# A minibinder against a Planctomycetota metallopeptidase

The starting design is a 91-residue minibinder that lays its second strand along an exposed strand of the target, a metallopeptidase from Planctomycetota (possibly a single domain of it).

Target sequence: MRNITTAQPALDLLDTKLAEVIRLTPEHAHQNLRRVVIWVEHNAPEHPCACYHPGRQWLIENGFNPDKEKGIEIANPKNFVEWTERDQPLMVLHELAHAYHDLVLGYDHALVASCYEQAKKSGKYDEVMHVSGKPRKHYALSNDREYFAELTESYFGKNDFEPFTRGELRVFDPAGFAMIEKLWLRPPNDE

Starting binder: VFFFDDDDGPGFHQIIAVNDDNGFILVIETNGNRPFDDEERRVYRRIQAVIERLSRLADDDDDDDDEEREELIEELRELVAEFRRLVRERQ

In silico complex, binder last:
Amino acid sequence: MRNITTAQPALDLLDTKLAEVIRLTPEHAHQNLRRVVIWVEHNAPEHPCACYHPGRQWLIENGFNPDKEKGIEIANPKNFVEWTERDQPLMVLHELAHAYHDLVLGYDHALVASCYEQAKKSGKYDEVMHVSGKPRKHYALSNDREYFAELTESYFGKNDFEPFTRGELRVFDPAGFAMIEKLWLRPPNDE
Amino acid sequence: VFFFDDDDGPGFHQIIAVNDDNGFILVIETNGNRPFDDEERRVYRRIQAVIERLSRLADDDDDDDDEEREELIEELRELVAEFRRLVRERQ
Repeated sequence: MRNITTAQPALDLLDTKLAEVIRLTPEHAHQNLRRVVIWVEHNAPEHPCACYHPGRQWLIENGFNPDKEKGIEIANPKNFVEWTERDQPLMVLHELAHAYHDLVLGYDHALVASCYEQAKKSGKYDEVMHVSGKPRKHYALSNDREYFAELTESYFGKNDFEPFTRGELRVFDPAGFAMIEKLWLRPPNDE
Repeated sequence: VFFFDDDDGPGFHQIIAVNDDNGFILVIETNGNRPFDDEERRVYRRIQAVIERLSRLADDDDDDDDEEREELIEELRELVAEFRRLVRERQ
């Protein structure tokens, strides 16, 4: 018998959440999303939950396997289960949105950067409701990559920050809403 | 979901292919600190290529692909067994 009991709840949840991502996202994107390797680590103390690795430099500097580059790491399976059930049900979509942004659009995508700068300048994301019941600075302000991932969550599901849903996003940040529709709903080479 | 595993003990990277109606997503369970050597990486890259091919076959919606799909699944089993052997030799 192999020793999988410490990670089995995380693997079961991940299976469910991957199926959810396929249901939520458009078909044209699925081939690219399916190429993303997902690493489930028993003990990776450098990150408290999950992350996407866009490059190998950080992995090398911290003594990790550089083949995790362009992959998702669930660095803490216990926290992955706990936090997903508690208040981050779209964590898998969030990390796959980073992968889509990096691999399909390019992390330097000008429209994403422009919408992020407009959102940051507007001040509207500086204090929003969080699912905890406390107002907070929206995580989307961290950088344009987190902006893209957070808006992806709001568009396809229910996010942990206001705007929580697609309808709210459309009113709250119409430019970001249009950007998400353009970049997710249209195939990359479709004009 | 199907698993390519056995009871050979600690340190092995478990390879899990999530089978849904639309293809496979490669999931690797690991204690993950050690970089792959050249042979491990070669086998790993072939595993990724087979998973990618299986995903494209699922997207084509062609019933005549069943034989190719089964051949790729058998190749994947062989690659996982080879990967496990290589990892075990370096433990």

Binder residues Leu26, Ile28 and Thr30 form backbone hydrogen bonds with the target's Ile38, Val40 and His42. On one side, binder Ile25 and Val27 rest against target Leu18 and Leu14. On the other, binder Phe36 and Tyr44 meet target Trp39, and binder Arg41 forms a salt bridge with target Asp67.

All structures here, and all judgments of whether a change helps, harms or preserves binding, are computed rather than measured. Each variant is built on the best design so far and compared with it.

## D59P

The D59P variant is predicted to bind about as well as the starting design. Binder Asp59, in the first helix, only grazes target Arg34, and proline makes no lasting contact. Binder Asn22 also loses its backbone hydrogen bond to that arginine. Proline often strains a helix, but no clear cost appears here. The change is not kept.

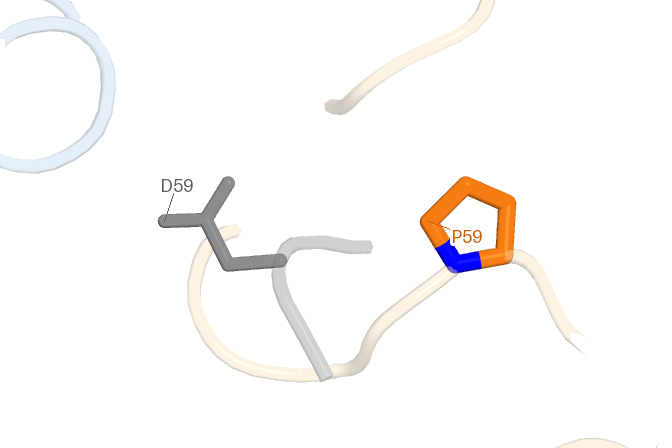
D59P, with the old binder laid onto the new pose and no target residue near enough to draw; close-ups show old side chains gray, new ones orange and target residues blue. Here and below, any dashes link polar atoms that lie close in one sampled model; some don't hold up in repeat predictions, and the text doesn't count them.

## F36V

Swap in F36V and the binder is predicted to end up far weaker. Binder Phe36 sits in a loop and lies against target Trp39 and Asp67. With valine, the model finds no reliable placement for the binder, suggesting that a small hydrophobic group cannot replace the broad ring. Phe36 stays.

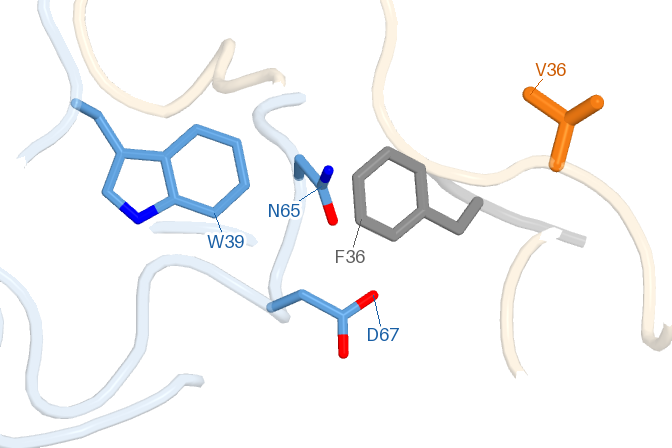
F36V laid onto the earlier pose, with target Trp39, Asn65 and Asp67.

## F36R

With F36R, the modelled interface is much worse. Arginine could in principle stack on target Trp39 and pair with Asp67, both neighbors of binder Phe36, yet no trustworthy complex emerges. Length and positive charge appear to be poor substitutes for a rigid ring, and the change is dropped.

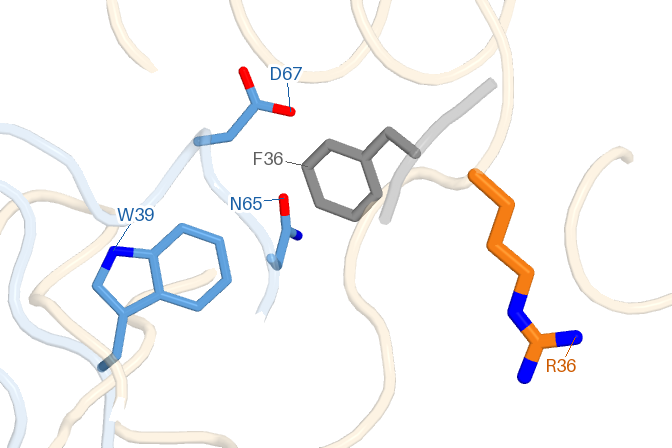
F36R laid onto the earlier pose, beside target Trp39, Asn65 and Asp67.

## V18E

Where V18E is made, predicted affinity is roughly preserved. Neither valine nor glutamate at this position in the binder's first strand holds a contact with the target, which may explain the tolerance. The binder shifts and its Thr30 gains a hydrogen bond to target Glu41, without net benefit. Val18 remains.

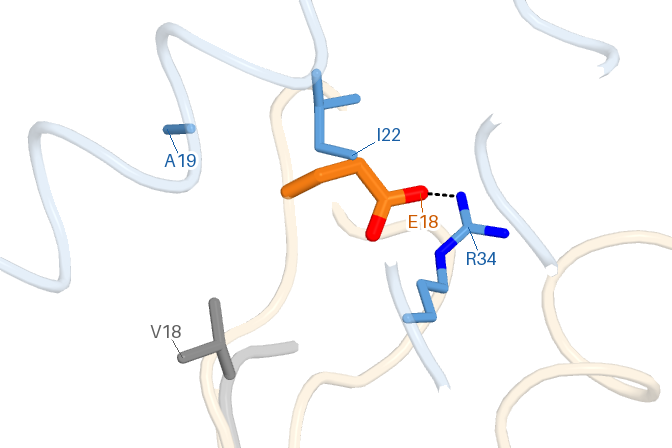
V18E, with the old binder laid onto the new pose, near target Ala19, Ile22 and Arg34.

## P35R

The P35R mutant shows essentially unchanged computed binding. Arginine rests on target Pro66 just as the binder's loop proline does, so this contact seems undemanding. Binder Thr30 gains a hydrogen bond to target Glu41, and binder Ser55 reaches target Arg34, but the starting design remains the best so far.

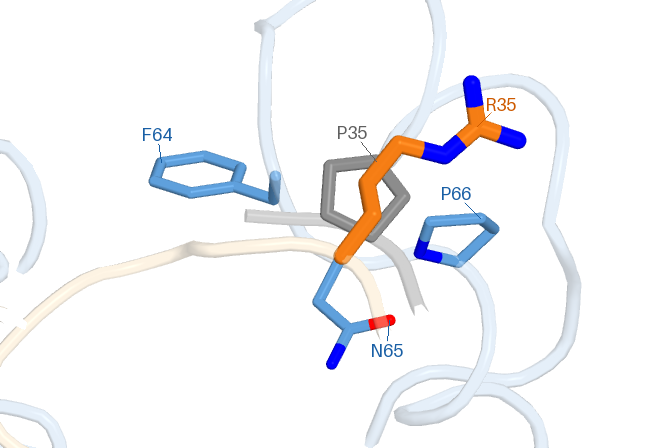
P35R with target Phe64, Asn65 and Pro66.

## F24Q

In the F24Q variant, predicted binding is weaker. Both side chains, on the binder's second strand, merely brush target Arg34, and binder Asn31 even gains a hydrogen bond to target Asn43. These contacts do not explain the loss; perhaps phenylalanine supports the binder's own fold. The change is discarded.

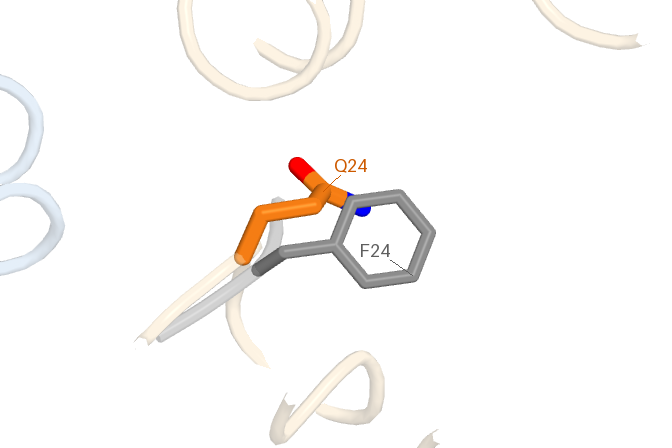
F24Q, with no target residue close enough to draw.

## F36N

The F36N variant is expected to bind much less tightly. The binder's ring against target Trp39 and Asp67 gives way to a small amide, and no dependable binding arrangement is found. Asparagine can form hydrogen bonds but probably covers too little of the tryptophan. Phe36 is retained.

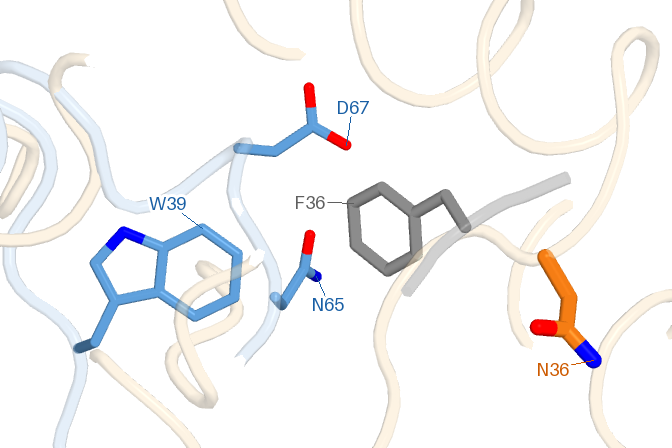
F36N laid onto the earlier pose, with target Trp39, Asn65 and Asp67.

## E29T

Swap in E29T and the modelled binder holds on about as well as before. Glu29, in the binder's second strand, touches and hydrogen-bonds to target His42. Threonine instead lies on target Trp39, hydrogen-bonds to Glu41 and pairs its backbone with Val40 and His42. That pairing belongs to binder Thr30 in the starting design, so the strand appears to slide by one residue. Binder Phe2 and Phe4 also reach target Asp15 and Leu11, respectively. The shifted arrangement is not adopted.

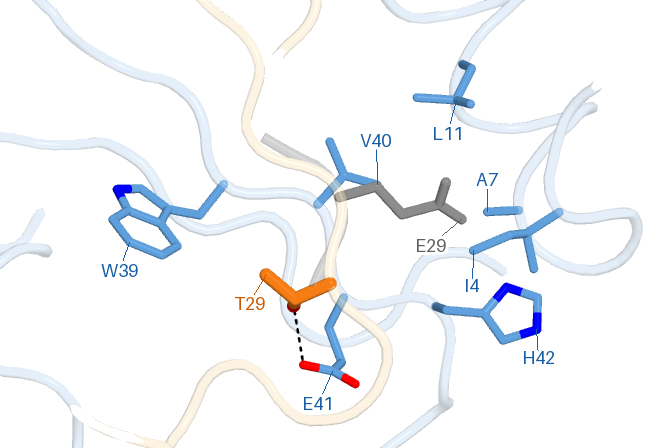
E29T among target Ile4, Ala7, Leu11, Trp39, Val40, Glu41 and His42.

## F36E

For F36E, the predicted interface is far poorer. The binder loses its aromatic contact with target Trp39 and Asp67 and can no longer be placed reliably. Repulsion from Asp67 may contribute, but neutral and positive replacements also fare badly, making the missing ring the likelier common cause. The change is rejected.

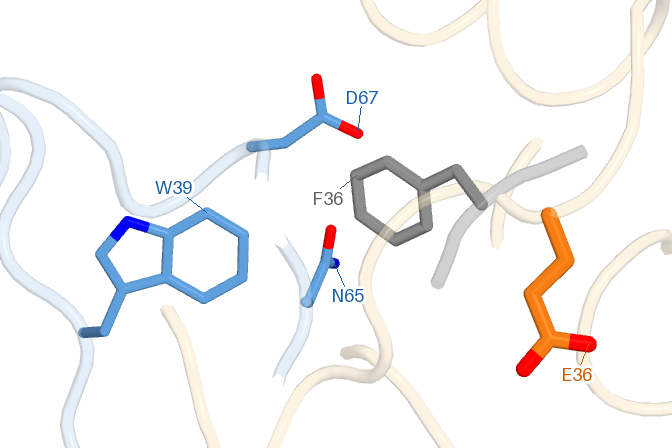
F36E laid onto the earlier pose, with target Trp39, Asn65 and Asp67.

## D6E

Where D6E is made, computed affinity holds about level. Binder Asp6, in the opening loop, only skims target Arg2, and the longer glutamate settles on no target residue. So marginal a contact probably contributes little. The starting design stands.

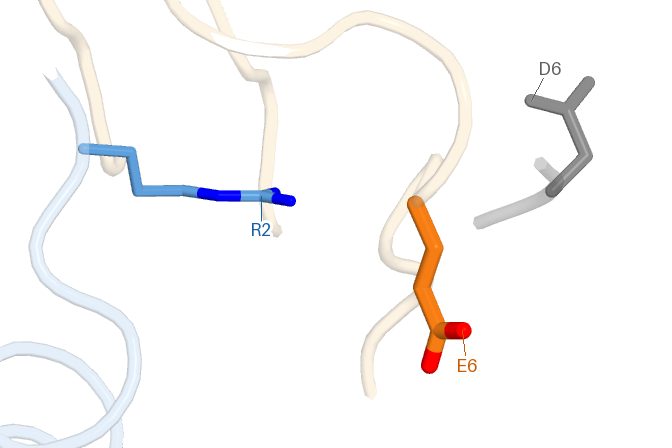
D6E near target Arg2, with the old binder laid onto the new pose.

## D7E/F36E

The D7E/F36E mutant has greatly diminished predicted binding. Binder loop residue Asp7 originally hydrogen-bonds to the backbone of target Met1, while binder Phe36 meets target Trp39 and Asp67. The variant yields no credible complex. F36E does the same alone, so the effect of D7E cannot be read. Neither is kept.

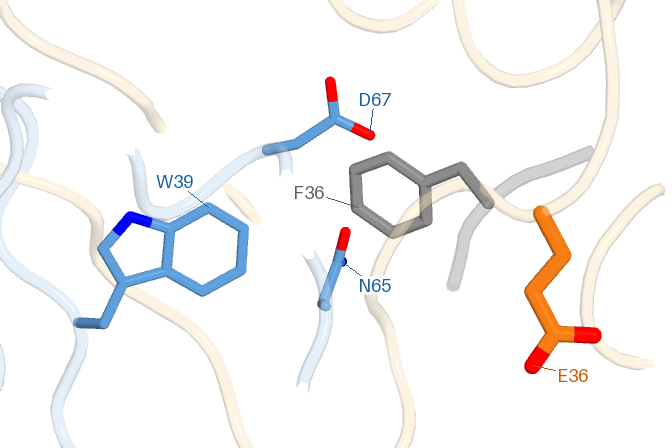
F36E from the double variant, laid onto the earlier pose with target Trp39, Asn65 and Asp67.

## I25M/I28V

In the I25M/I28V variant, the modelled association is stronger. Both changes lie in the binder's second strand. Met25 keeps isoleucine's contacts with target Leu18 and Arg34 and also reaches Ile38, perhaps because its flexible chain fits further into this hydrophobic patch. The smaller Val28 gives up contact with target Val37 but retains Trp39 and the backbone bonds to Ile38 and Val40. Neither change can be credited alone. Both are carried forward as the best design so far.

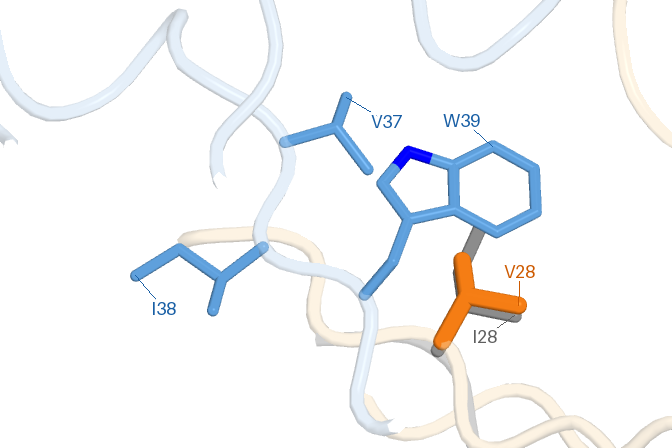
I28V with target Val37, Ile38 and Trp39.

## R34E

The R34E variant should, by prediction, bind less tightly than the best design so far. The binder's loop residue 34 hardly meets target Asn65 as either arginine or glutamate, but the binder shifts. Its Met25 takes over Leu26's contacts with target Val37 and Ile38, while its Leu26 replaces Val27 against target Leu14. This slip of the strand may account for the loss, though its cause is unclear. The binder keeps Arg34.

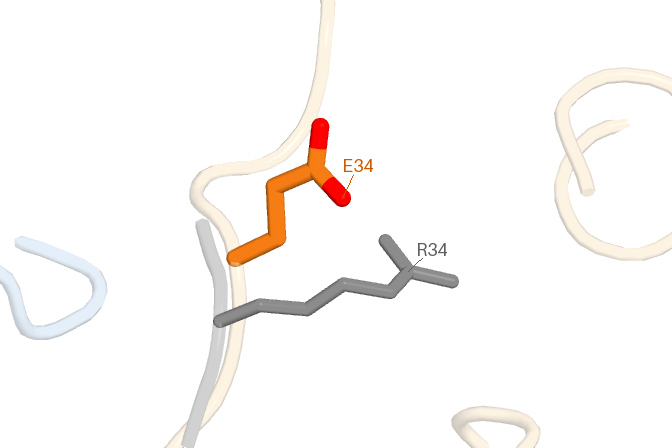
R34E, with no target residue close enough to draw.

## V1M

Swap in V1M and the result is a stronger predicted binder. In the best design so far, the binder's terminal Val1 has no persistent target contact, and methionine only brushes target Asp15. Elsewhere, the backbones of binder Arg34 and Phe36 gain hydrogen bonds to target Asn65 and Asp67, respectively. Binder Arg56 meets target Gln31, while binder Tyr44 leaves target Trp39. Any benefit therefore looks indirect. V1M is carried forward.

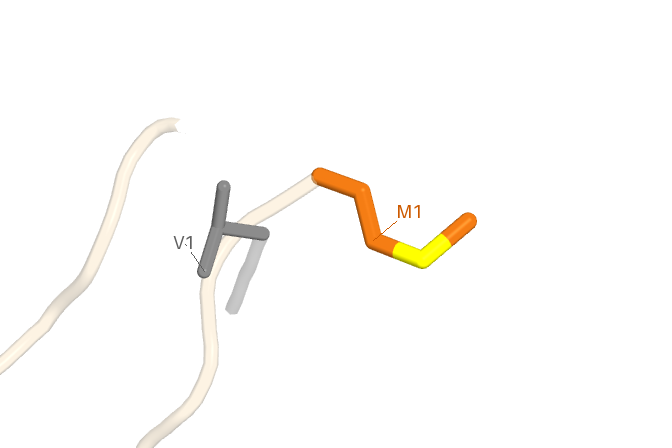
V1M, with no target residue near enough to show.

## N33H/R41N

With N33H/R41N, the computed interface is worse. In the binder's loop, His33 preserves Asn33's contact with target Phe64, backbone pairing with Asn65 and hydrogen bond to Lys68. It loses a second bond to Asn65 but reaches target Glu41 and the Asn43 backbone. Binder Thr30 trades packing on target Glu41 for a hydrogen bond.

In the binder's first helix, the short, neutral Asn41 cannot maintain arginine's salt bridge with target Asp67. That is a plausible cause, although the two changes are not tested separately. Both are dropped.

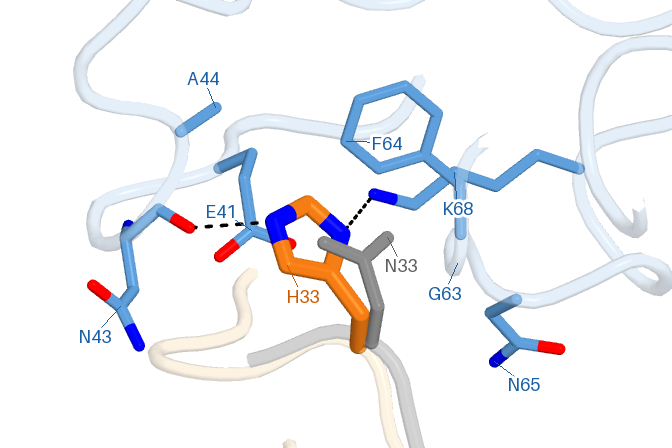
N33H among target Glu41, Asn43, Ala44, Gly63, Phe64, Asn65 and Lys68.

## F36Y

Where F36Y is made, predicted affinity climbs. Tyrosine keeps the binder's ring against target Trp39 and Asp67, although the backbone hydrogen bonds from binder residues 34 and 36 disappear. Binder Tyr44 returns to target Trp39, and binder Arg41 settles against target Asp67, despite nearing the like-charged target Arg56. The hydroxyl shows no hydrogen bond to the target, so the gain may reflect better packing around the ring. F36Y joins the best design so far.

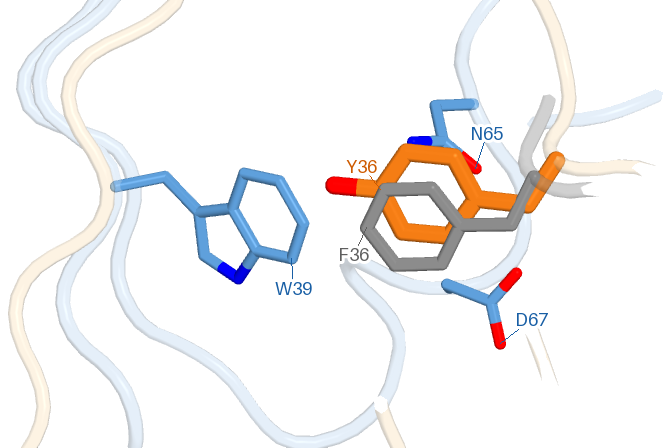
F36Y with target Trp39, Asn65 and Asp67.

## N22D/Y36F

The N22D/Y36F mutant has sharply reduced modelled binding. Binder loop residue Asn22 hydrogen-bonds to target Asp15, Ala19 and Arg34 and rests on Leu18 and Ala19. Aspartate retains only a glancing contact with Arg34, plausibly because it lacks the amide's hydrogen-bond donor and repels Asp15. Binder Glu29 also moves from target Leu11 to His42.

Binder Phe36 still meets target Trp39 and Asp67. Restoring it undoes the previous gain, but the size of the drop suggests that N22D hurts too. Neither change is kept.

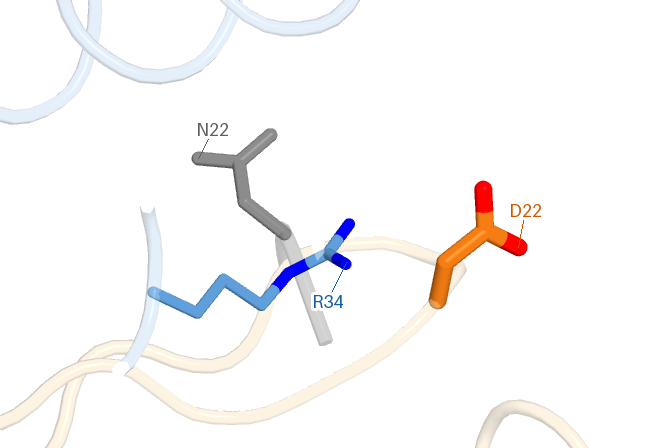
N22D near target Arg34, with the old binder laid onto the new pose.

## F24E/M25Y

In the F24E/M25Y variant, predicted binding is far weaker, and no convincing complex forms. On the binder's second strand, Phe24 only skims target Arg34, while Met25 nestles against target Leu18, Arg34 and Ile38. Tyrosine may be too bulky for that space, but losing Phe24 is also costly in F24Q, so the blame cannot be assigned. Both changes are discarded.

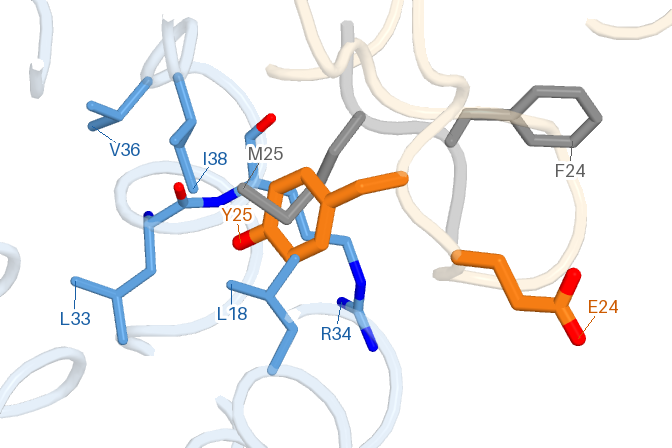
F24E/M25Y with target Leu18, Leu33, Arg34, Val36 and Ile38.

## What this target wants from a binder

The best design overall carries V1M/I25M/I28V/F36Y. It is predicted to bind far better than the starting design, with a confidently modelled interface.

Final binder: MFFFDDDDGPGFHQIIAVNDDNGFMLVVETNGNRPYDDEERRVYRRIQAVIERLSRLADDDDDDDDEEREELIEELRELVAEFRRLVRERQ

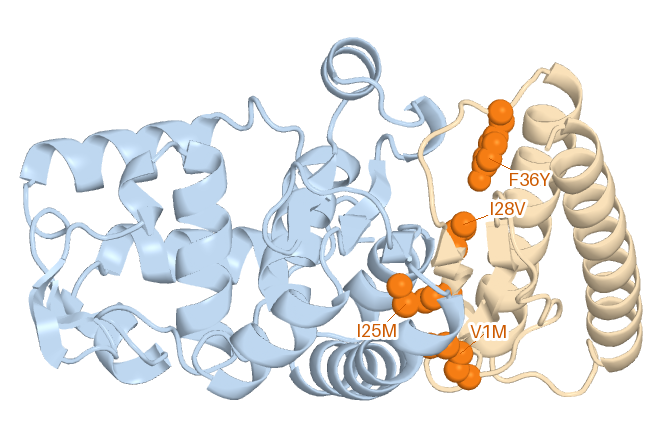
The final complex, with the target pale blue, the binder pale orange and side chains that differ from the start as orange spheres.

The predictions favor a binder strand whose residues 26, 28 and 30 pair with the backbone of target Ile38, Val40 and His42. Hydrophobic side chains flank this pairing, with binder Met25 against target Leu18 and Ile38, Val27 against Leu14, and Val28 against Trp39. The clearest preference is an aromatic ring at binder position 36, against target Trp39 and Asp67, with tyrosine ahead of phenylalanine.

Polar contacts surround this core. Binder Asn22 bonds to the target helix around Asp15, binder Asn33 holds target Asn65 and Lys68, and binder Arg41 and Arg45 pair with target Asp67. The evidence for keeping Asn22 and Arg41 comes from double changes and is less certain. Met1, Phe24 and Arg34 of the binder are also favored, despite little direct contact.

The single changes tried at binder positions 6, 18, 29, 35 and 59 make little predicted difference. The models argue against small or charged residues at 36, glutamine at 24 and glutamate at 34, and more tentatively against aspartate at 22, tyrosine at 25 and loss of the positive charge at 41.